The site on this BLUF domain-containing protein posed a mixed chemical problem. A binder had to cover small hydrophobic patches, satisfy exposed backbone groups along a strand, and accommodate acidic and basic side chains lying close together. Every structure and binding outcome described here was computed, and none was measured.

Target sequence: MPIRAIVYASEVSPAIAQGRLGQSDGKLDAIVDDACRFNRDAGVTGVLLFDGERFLQYLEGPEDGLSVAYSRVLSARSHSALVELQRGRAGYRRLPFWPMRWLPVERAELRSLAHADWTGFKQRSDSDAASATGMDLLRALVEPYAIAA

Starting minibinder, 93 residues: MQERINELKVLVQRIKDAPELSDAEVRRAKQMMLSLGQEIAAQLETGDRAELRRLAHQVIEQFAILRQAESHRDDDELSNQVSQILYDLSFAQ

Predicted starting complex, target first:
């Protein structure tokens, strides 16, 4: 089964952002736990990046599972103003670590990912000093957490 | 500009309701989104930022609806151009 992927950015919902002191993290954890259970059964892996105001999410999996997982994303009340950055064939699973996990990032990091080259979800080889792809940047952010898991 | 966004909404609804996707109508909708996004971006420095943000959100919502209507299609260059301009507008204050 070919692996497909999708990456999008969105704005956090006021309901999530306006939680009482410290409660926004708890709501986000619950959202991610629900996604994790569904994605596991659907064969979907991915990561959700959060900078305090915006999400950037990468999802990958077989077409049927990914389609349903993304449909759930599109209907979720946890965010709005979704802009899909790229979809297509990834060829093989690129981030197999979690069905879903959220990671904190800086605003500048999320912006760099959103403007990166996501074509074909390609990873450039050892040219990190040159032109890094979106997949390269994402993997670098995720790797420390994946080792710890 | 609102009138052109209203025209976009009608076109996207027609695409969504159609029994089969029309490549020509999908391309036209994306071209309208790109043109509207570029016009909004050009006005950000001198215009009413709150109004421009409200208009941008309407275009962003139409893009999401269109992408869902073509959920089994891969990306193309025009979609990538639309997504980049709309993402930049979502950062506007």
């Amino acid at each position: 089964m070919p692996i497909r992927a999708i990456v999008y950015a969105s704005e956090v919902s006021p309901a999530i952002a306006q939680g009482r002191l410290g409660q926004s993290d708890g709501k986000l954890d619950a959202i991610v736990d629900d996604a994790c259970r569904f994605n596991r059964d659907a064969g979907v892996t991915g990561v959700l990046l959060f900078d305090g105001e915006r999400f950037l999410q990468y999802l990958e999996g077989p077409e049927d599972g990914l389609s349903v997982a993304y449909s759930r994303v599109l209907s979720a009340r946890s965010h709005s103003a979704l802009v899909e950055l790229q979809r297509g064939r990834a060829g093989y699973r690129r981030l197999p670590f979690w069905p879903m996990r959220w990671l904190p990032v800086e605003r500048a990091e999320l912006r760099s990912l959103a403007h990166a080259d996501w074509t074909g979800f390609k990873q450039r080889s050892d040219s990190d000093a040159a032109s890094a792809t979106g997949m390269d940047l994402l993997r670098a952010l995720v790797e420390p957490y994946a080792i710890a898991a | 500009m609102q009138e052109r966004i209203n025209e976009l909404k009608v076109l996207v609804q027609r695409i969504k309701d159609a029994p089969e996707l029309s490549d020509a109508e999908v391309r036209r909708a994306k071209q309208m989104m790109l043109s509207l996004g570029q016009e909004i971006a050009a006005q950000l420095e001198t215009g009413d930022r709150a109004e421009l943000r409200r208009l941008a959100h309407q275009v962003i919502e139409q893009f999401a609806i269109l992408r869902q209507a073509e959920s089994h299609r891969d990306d193309d260059e025009l979609s990538n151009q639309v997504s980049q301009i709309l993402y930049d507008l979502s950062f506007a204050q």

The binder used its third and fourth helices and the loop between them. Helix 3 lay against the target around Val83 and Glu84, the loop met target Gln86 and Arg87, and helix 4 reached the target helix bearing Arg111, Ala114 and His115.

## Glutamate at 75

With glutamate in place of binder Asp75, the mutant ranked about level with the start. The longer loop residue hydrogen-bonded to the backbone of target Gln86 as well as Arg87, but its charge still sat near target Glu84, and binder Glu70 and Arg73 lost their backbone bonds to Arg87. Gains and losses may have cancelled, and the start remained the current lead.

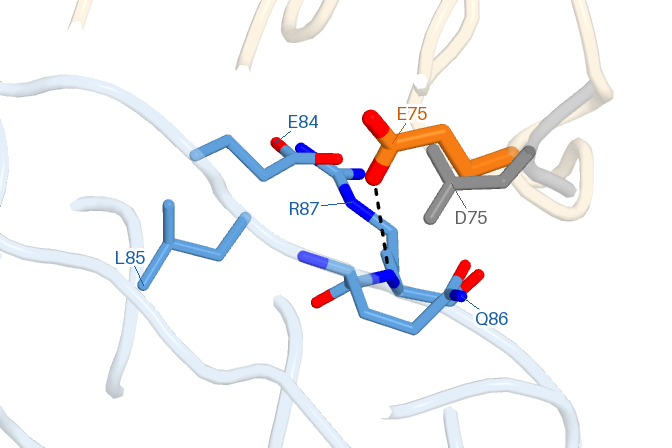
Glutamate (orange) in place of Asp75 (gray), with target Glu84, Leu85, Gln86 and Arg87 in blue. Throughout, dashed lines are the polar contacts of just the one model drawn; a bond that most other predictions lack is treated as absent in the text.

## Alanine at 83

Alanine in place of Ser83, in binder helix 4, ranked higher and was carried forward. Both residues only grazed target Val83, Glu84 and Leu85, so the contacts did not explain the gain. Alanine's helix preference, or the removal of a hydroxyl from beside hydrophobic side chains, may have helped.

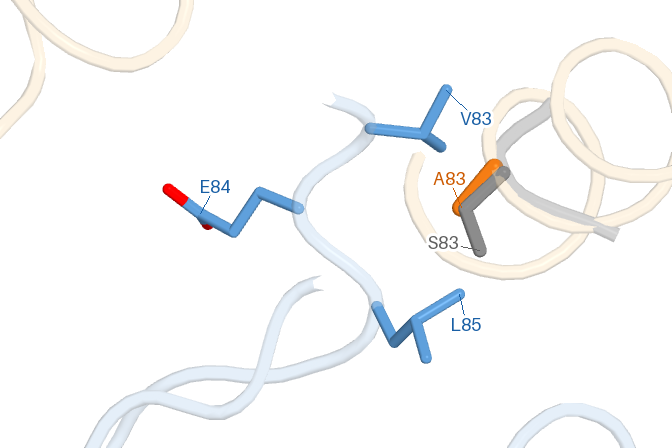
Alanine in place of Ser83, with target Val83, Glu84 and Leu85.

## Threonine at 80

Threonine in place of binder Asn80 left the ranking essentially unchanged and was not kept. The asparagine, in helix 4, had brushed target Leu85 and Gln86, and threonine brushed only Gln86. Neither appeared to contribute much.

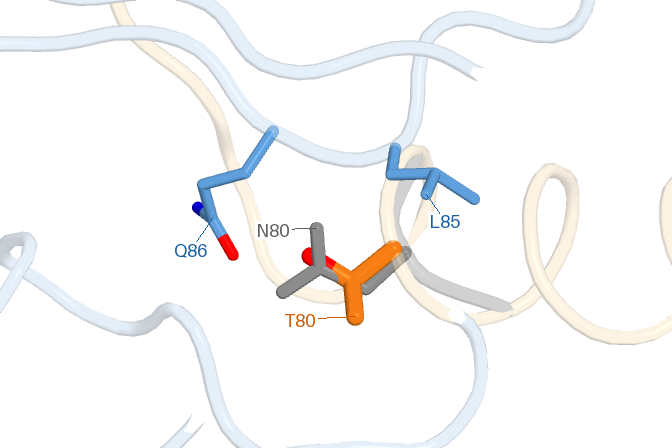
Threonine in place of Asn80, with target Leu85 and Gln86.

## Leucine at 93

The modelled interaction got stronger with leucine in place of Gln93, the binder's C-terminal residue, and this mutant became the current lead. Glutamine had skimmed target Arg54, whereas leucine made no lasting contact. Elsewhere, binder His57 settled against target Ala81, and binder Phe91 lost its packing with Arg54. The benefit was probably indirect.

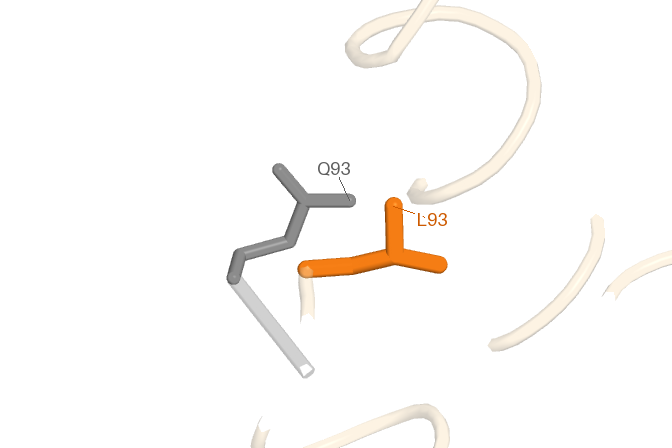
Leucine in place of Gln93, with no target residue near enough to draw.

## Arginine at 63

Arginine in place of Phe63, in binder helix 3, made no appreciable difference, so phenylalanine stayed. The ring had lightly touched target Val83 and Glu84, while arginine hydrogen-bonded to the Glu84 backbone. That bond may have been offset in the binder loop, where Arg73 lost its backbone bond to target Arg87 and Asp75 its packing there.

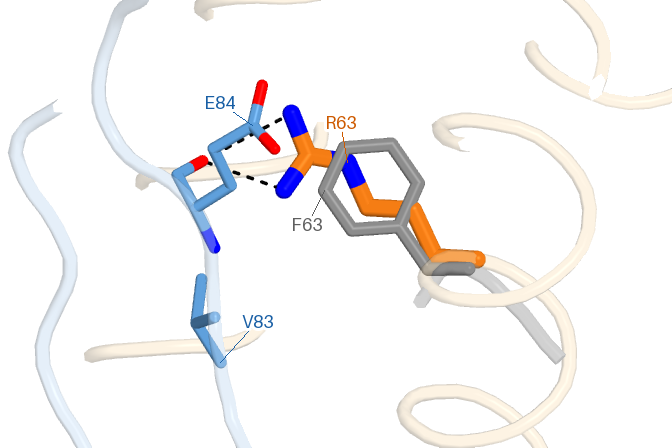
Arginine in place of Phe63, with target Val83 and Glu84.

## Histidine at 83

Histidine in place of binder Ala83 ranked far lower and was dropped. In the current lead, alanine rested against target Leu85, but the mutant could not be placed reliably on the target. Presumably an imidazole ring needed more room than this face of helix 4 allowed.

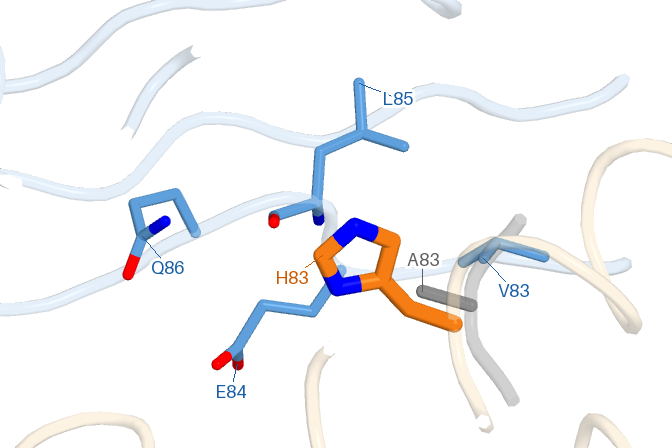
Histidine in place of Ala83, with target Val83 through Gln86.

## Aspartate at 73

Aspartate in place of Arg73 reversed a charge in the binder loop and was computed to be roughly neutral. A salt bridge with target Arg4 replaced a backbone bond to target Arg87. Binder Arg67 gained packing against Arg87, while binder Asp75 lost both its bond to that residue's backbone and its proximity to target Glu84. The trade seemed even and was not kept.

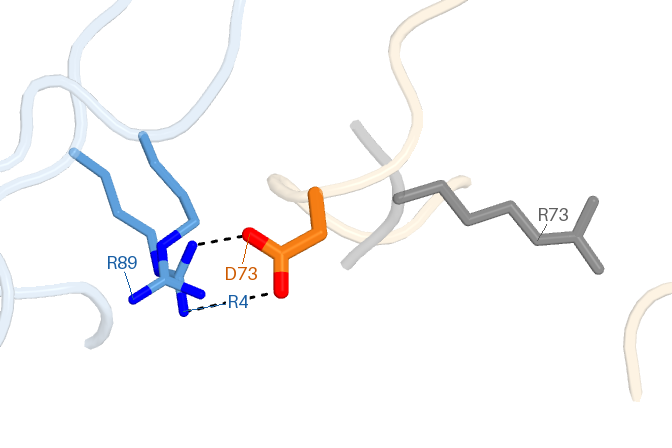
Aspartate in place of Arg73, with target Arg4 and Arg89 and the old binder laid onto the new pose.

## Lysine at 73

The ranking also held steady with lysine in place of binder Arg73. Lysine preserved the positive charge and the backbone hydrogen bond to target Arg87, suggesting that the guanidinium group itself mattered little. The current lead retained arginine.

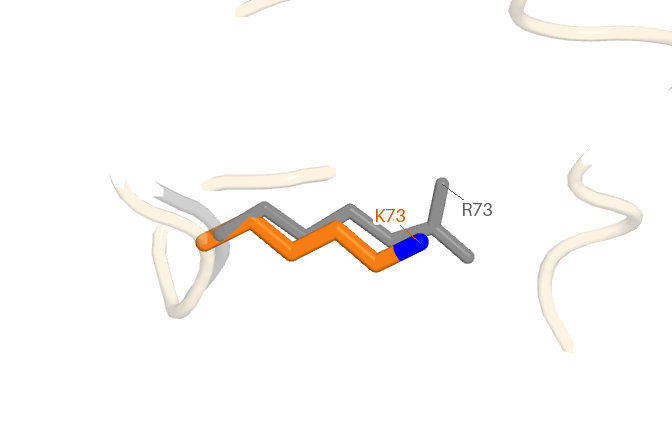
Lysine in place of Arg73, with no target residue close enough to show.

## Leucine at 75

Leucine in place of binder Asp75 was computed to be strongly unfavorable and was discarded. Aspartate had lain against target Gln86 and Arg87 and bonded to the Arg87 backbone, whereas the mutant gave no trustworthy arrangement. Leucine removed the charge, but a bulky side chain unable to hydrogen-bond probably suited this polar spot poorly.

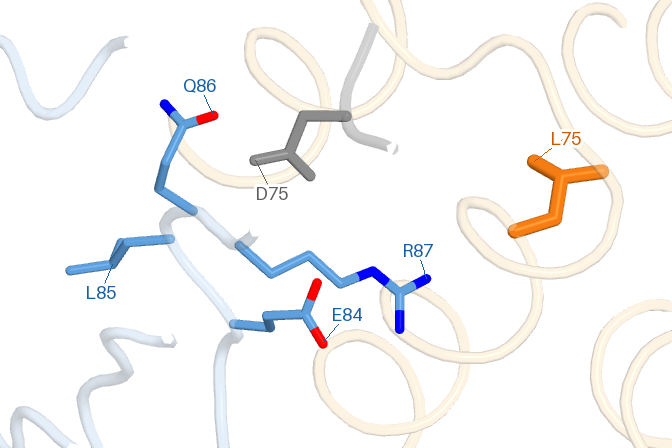
Leucine in place of Asp75, laid onto the earlier design's pose, with target Glu84 through Arg87.

## Phenylalanine at 70

The mutant with phenylalanine in place of loop residue Glu70 was expected to be a much weaker binder and was set aside. Glutamate had made a backbone bond to target Arg87, and phenylalanine found no stable partner. Binder Arg73 also lost its Arg87 bond, while binder Arg67 gained one to the backbone of target Glu84. Glutamate at 75 had shed the same bonds harmlessly, so their loss alone did not explain the drop.

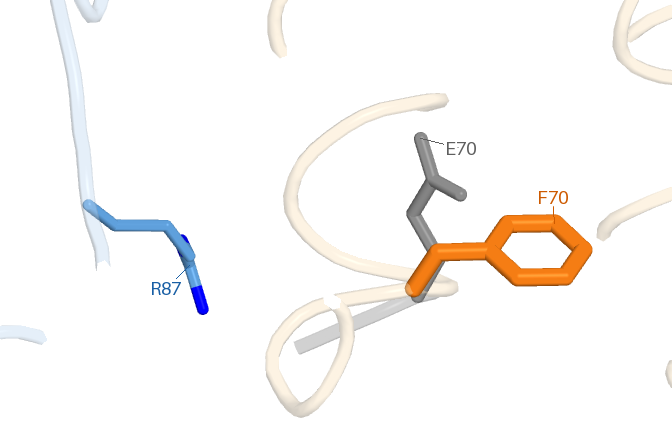
Phenylalanine in place of Glu70, with target Arg87.

## Tyrosine at 86

Tyrosine in place of Leu86, in binder helix 4, weakened the modelled interaction, so leucine stayed. Leucine had nestled against target Val83, which tyrosine scarcely contacted, and binder Ser90 lost a hydrogen bond to target Glu11. The aliphatic side chain probably fitted the valine better than a long, rigid phenol did.

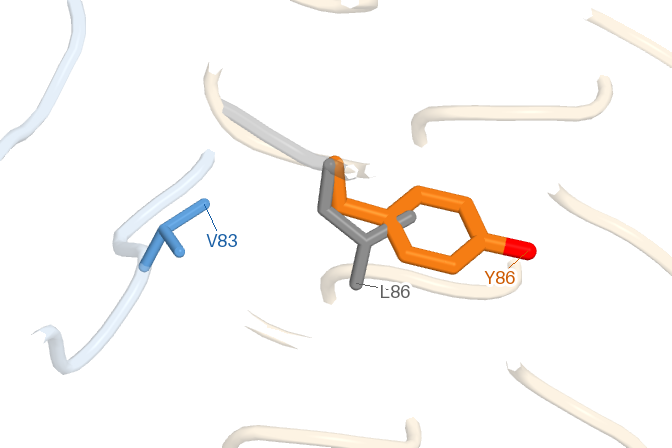
Tyrosine in place of Leu86, with target Val83.

## Isoleucine at 57

Isoleucine in place of His57, in binder helix 3, ranked on a par with the current lead and was not adopted. Histidine had hydrogen-bonded to target Glu11 and leaned on target Ala81. Isoleucine did neither, and binder Ser90 lost its Glu11 bond too, so these contacts seemed dispensable.

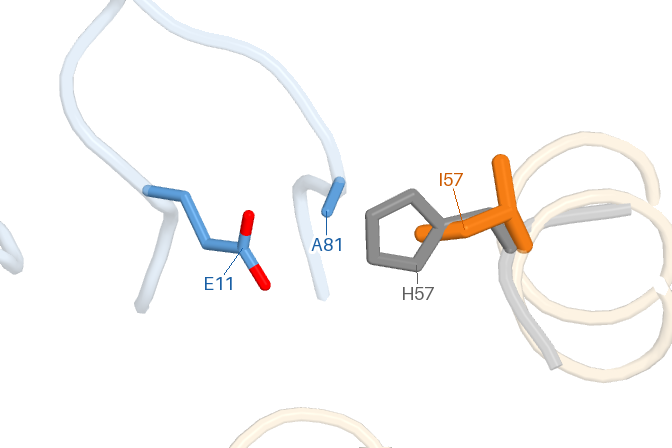
Isoleucine in place of His57, with target Glu11 and Ala81.

## Tyrosine at 64

With tyrosine in place of binder Ala64, the design ranked much lower, and alanine was retained. This helix 3 residue had only just touched target Leu82, and the mutant yielded no dependable model of the complex. The likeliest reading was that the large ring crowded the helix off the target.

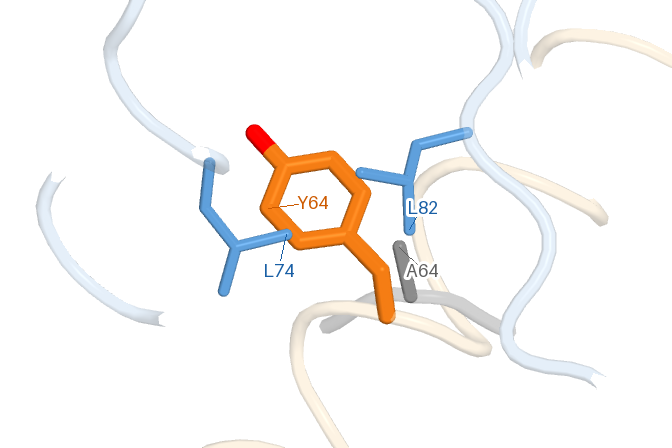
Tyrosine in place of Ala64, with target Leu74 and Leu82.

## Threonine at 70

Threonine in place of binder Glu70 was computed to be unfavorable and was not kept. As with phenylalanine, loop positions 70 and 73 lost their backbone bonds to target Arg87, and binder Arg67 bonded to the backbone of target Glu84. The contacts did not explain the milder penalty. Both mutants may have missed glutamate's influence on loop shape or its negative charge near Arg87.

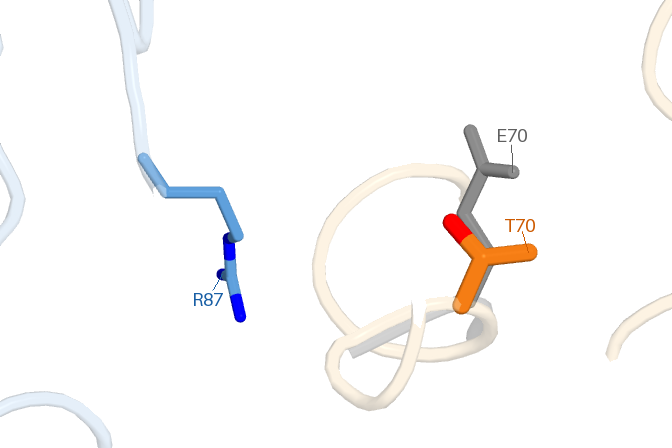
Threonine in place of Glu70, with target Arg87.

## Serine at 75

Serine in place of binder Asp75 made the modelled interaction much stronger, and this mutant became the current lead. Serine kept the packing against target Gln86 and the bond to the backbone of target Arg87, and exchanged packing on Arg87 for a bond between the two main chains. Binder Asp74 came to rest on target Gly88, although binder Glu70 and Arg73 lost their Arg87 bonds.

Serine probably relieved repulsion from target Glu84 while remaining small and polar. Glutamate had made the same main-chain bond but kept the charge, and leucine had given up polarity along with the charge.

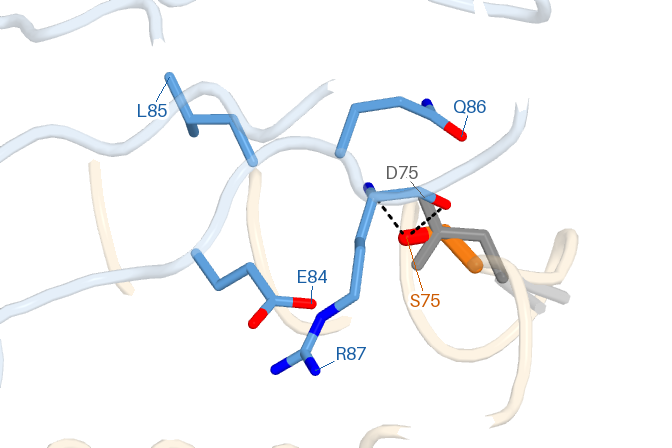
Serine in place of Asp75, with target Glu84 through Arg87.

## Alanine at 88

Alanine in place of Asp88, in binder helix 4, ranked about the same and was not carried forward. Aspartate's hydrogen bond to target His115 disappeared, and alanine offered no persistent contact. Binder Gln84 switched from packing against His115 to hydrogen-bonding with it, which may have compensated.

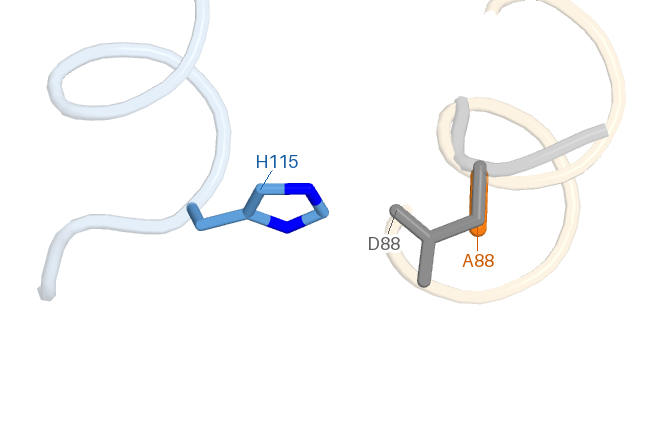
Alanine in place of Asp88, with target His115.

## What the predictions favored

The best design carried serine in place of Asp75, alanine in place of Ser83 and leucine in place of Gln93. It ranked far higher than the start, and its interface was predicted with confidence.

Final sequence: MQERINELKVLVQRIKDAPELSDAEVRRAKQMMLSLGQEIAAQLETGDRAELRRLAHQVIEQFAILRQAESHRDSDELSNQVAQILYDLSFAL

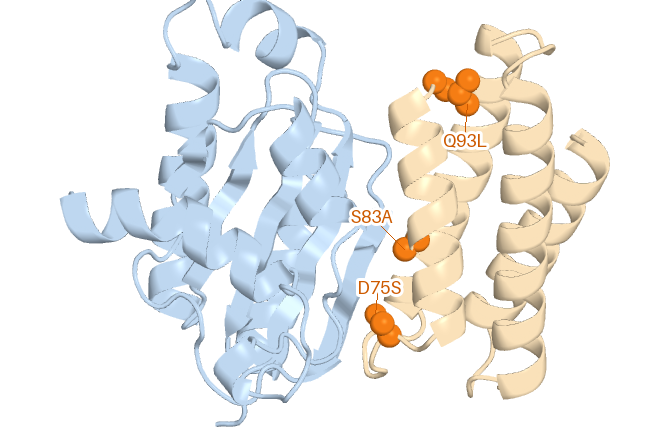
The final complex, with the target pale blue, the binder pale orange and the side chains that differ from the start as orange spheres.

The predictions favored a hydrophobic center with polar contacts around it. Binder Ile60, Phe63 and Leu86 covered target Val83, while binder Tyr87 and Phe91 lay along the target helix from Arg107 to His115. Binder Arg53, Arg67 and Asp74 formed salt bridges with target Glu11, Glu84 and Arg4, respectively. Most of these positions were never varied, so their roles rested on the model alone.

Among the binder positions tested, the largest gain came from a small, uncharged hydrogen-bonding residue at 75. The predictions also favored alanine at 64 and 83, leucine at 86, glutamate at 70 and, for unclear reasons, leucine at 93. Positions 57, 63, 73, 80 and 88 tolerated the replacements tried. The models argued against bulky rings at 64, 83 or 86, against giving up Glu70, and against either an acid or a large hydrophobic side chain at 75.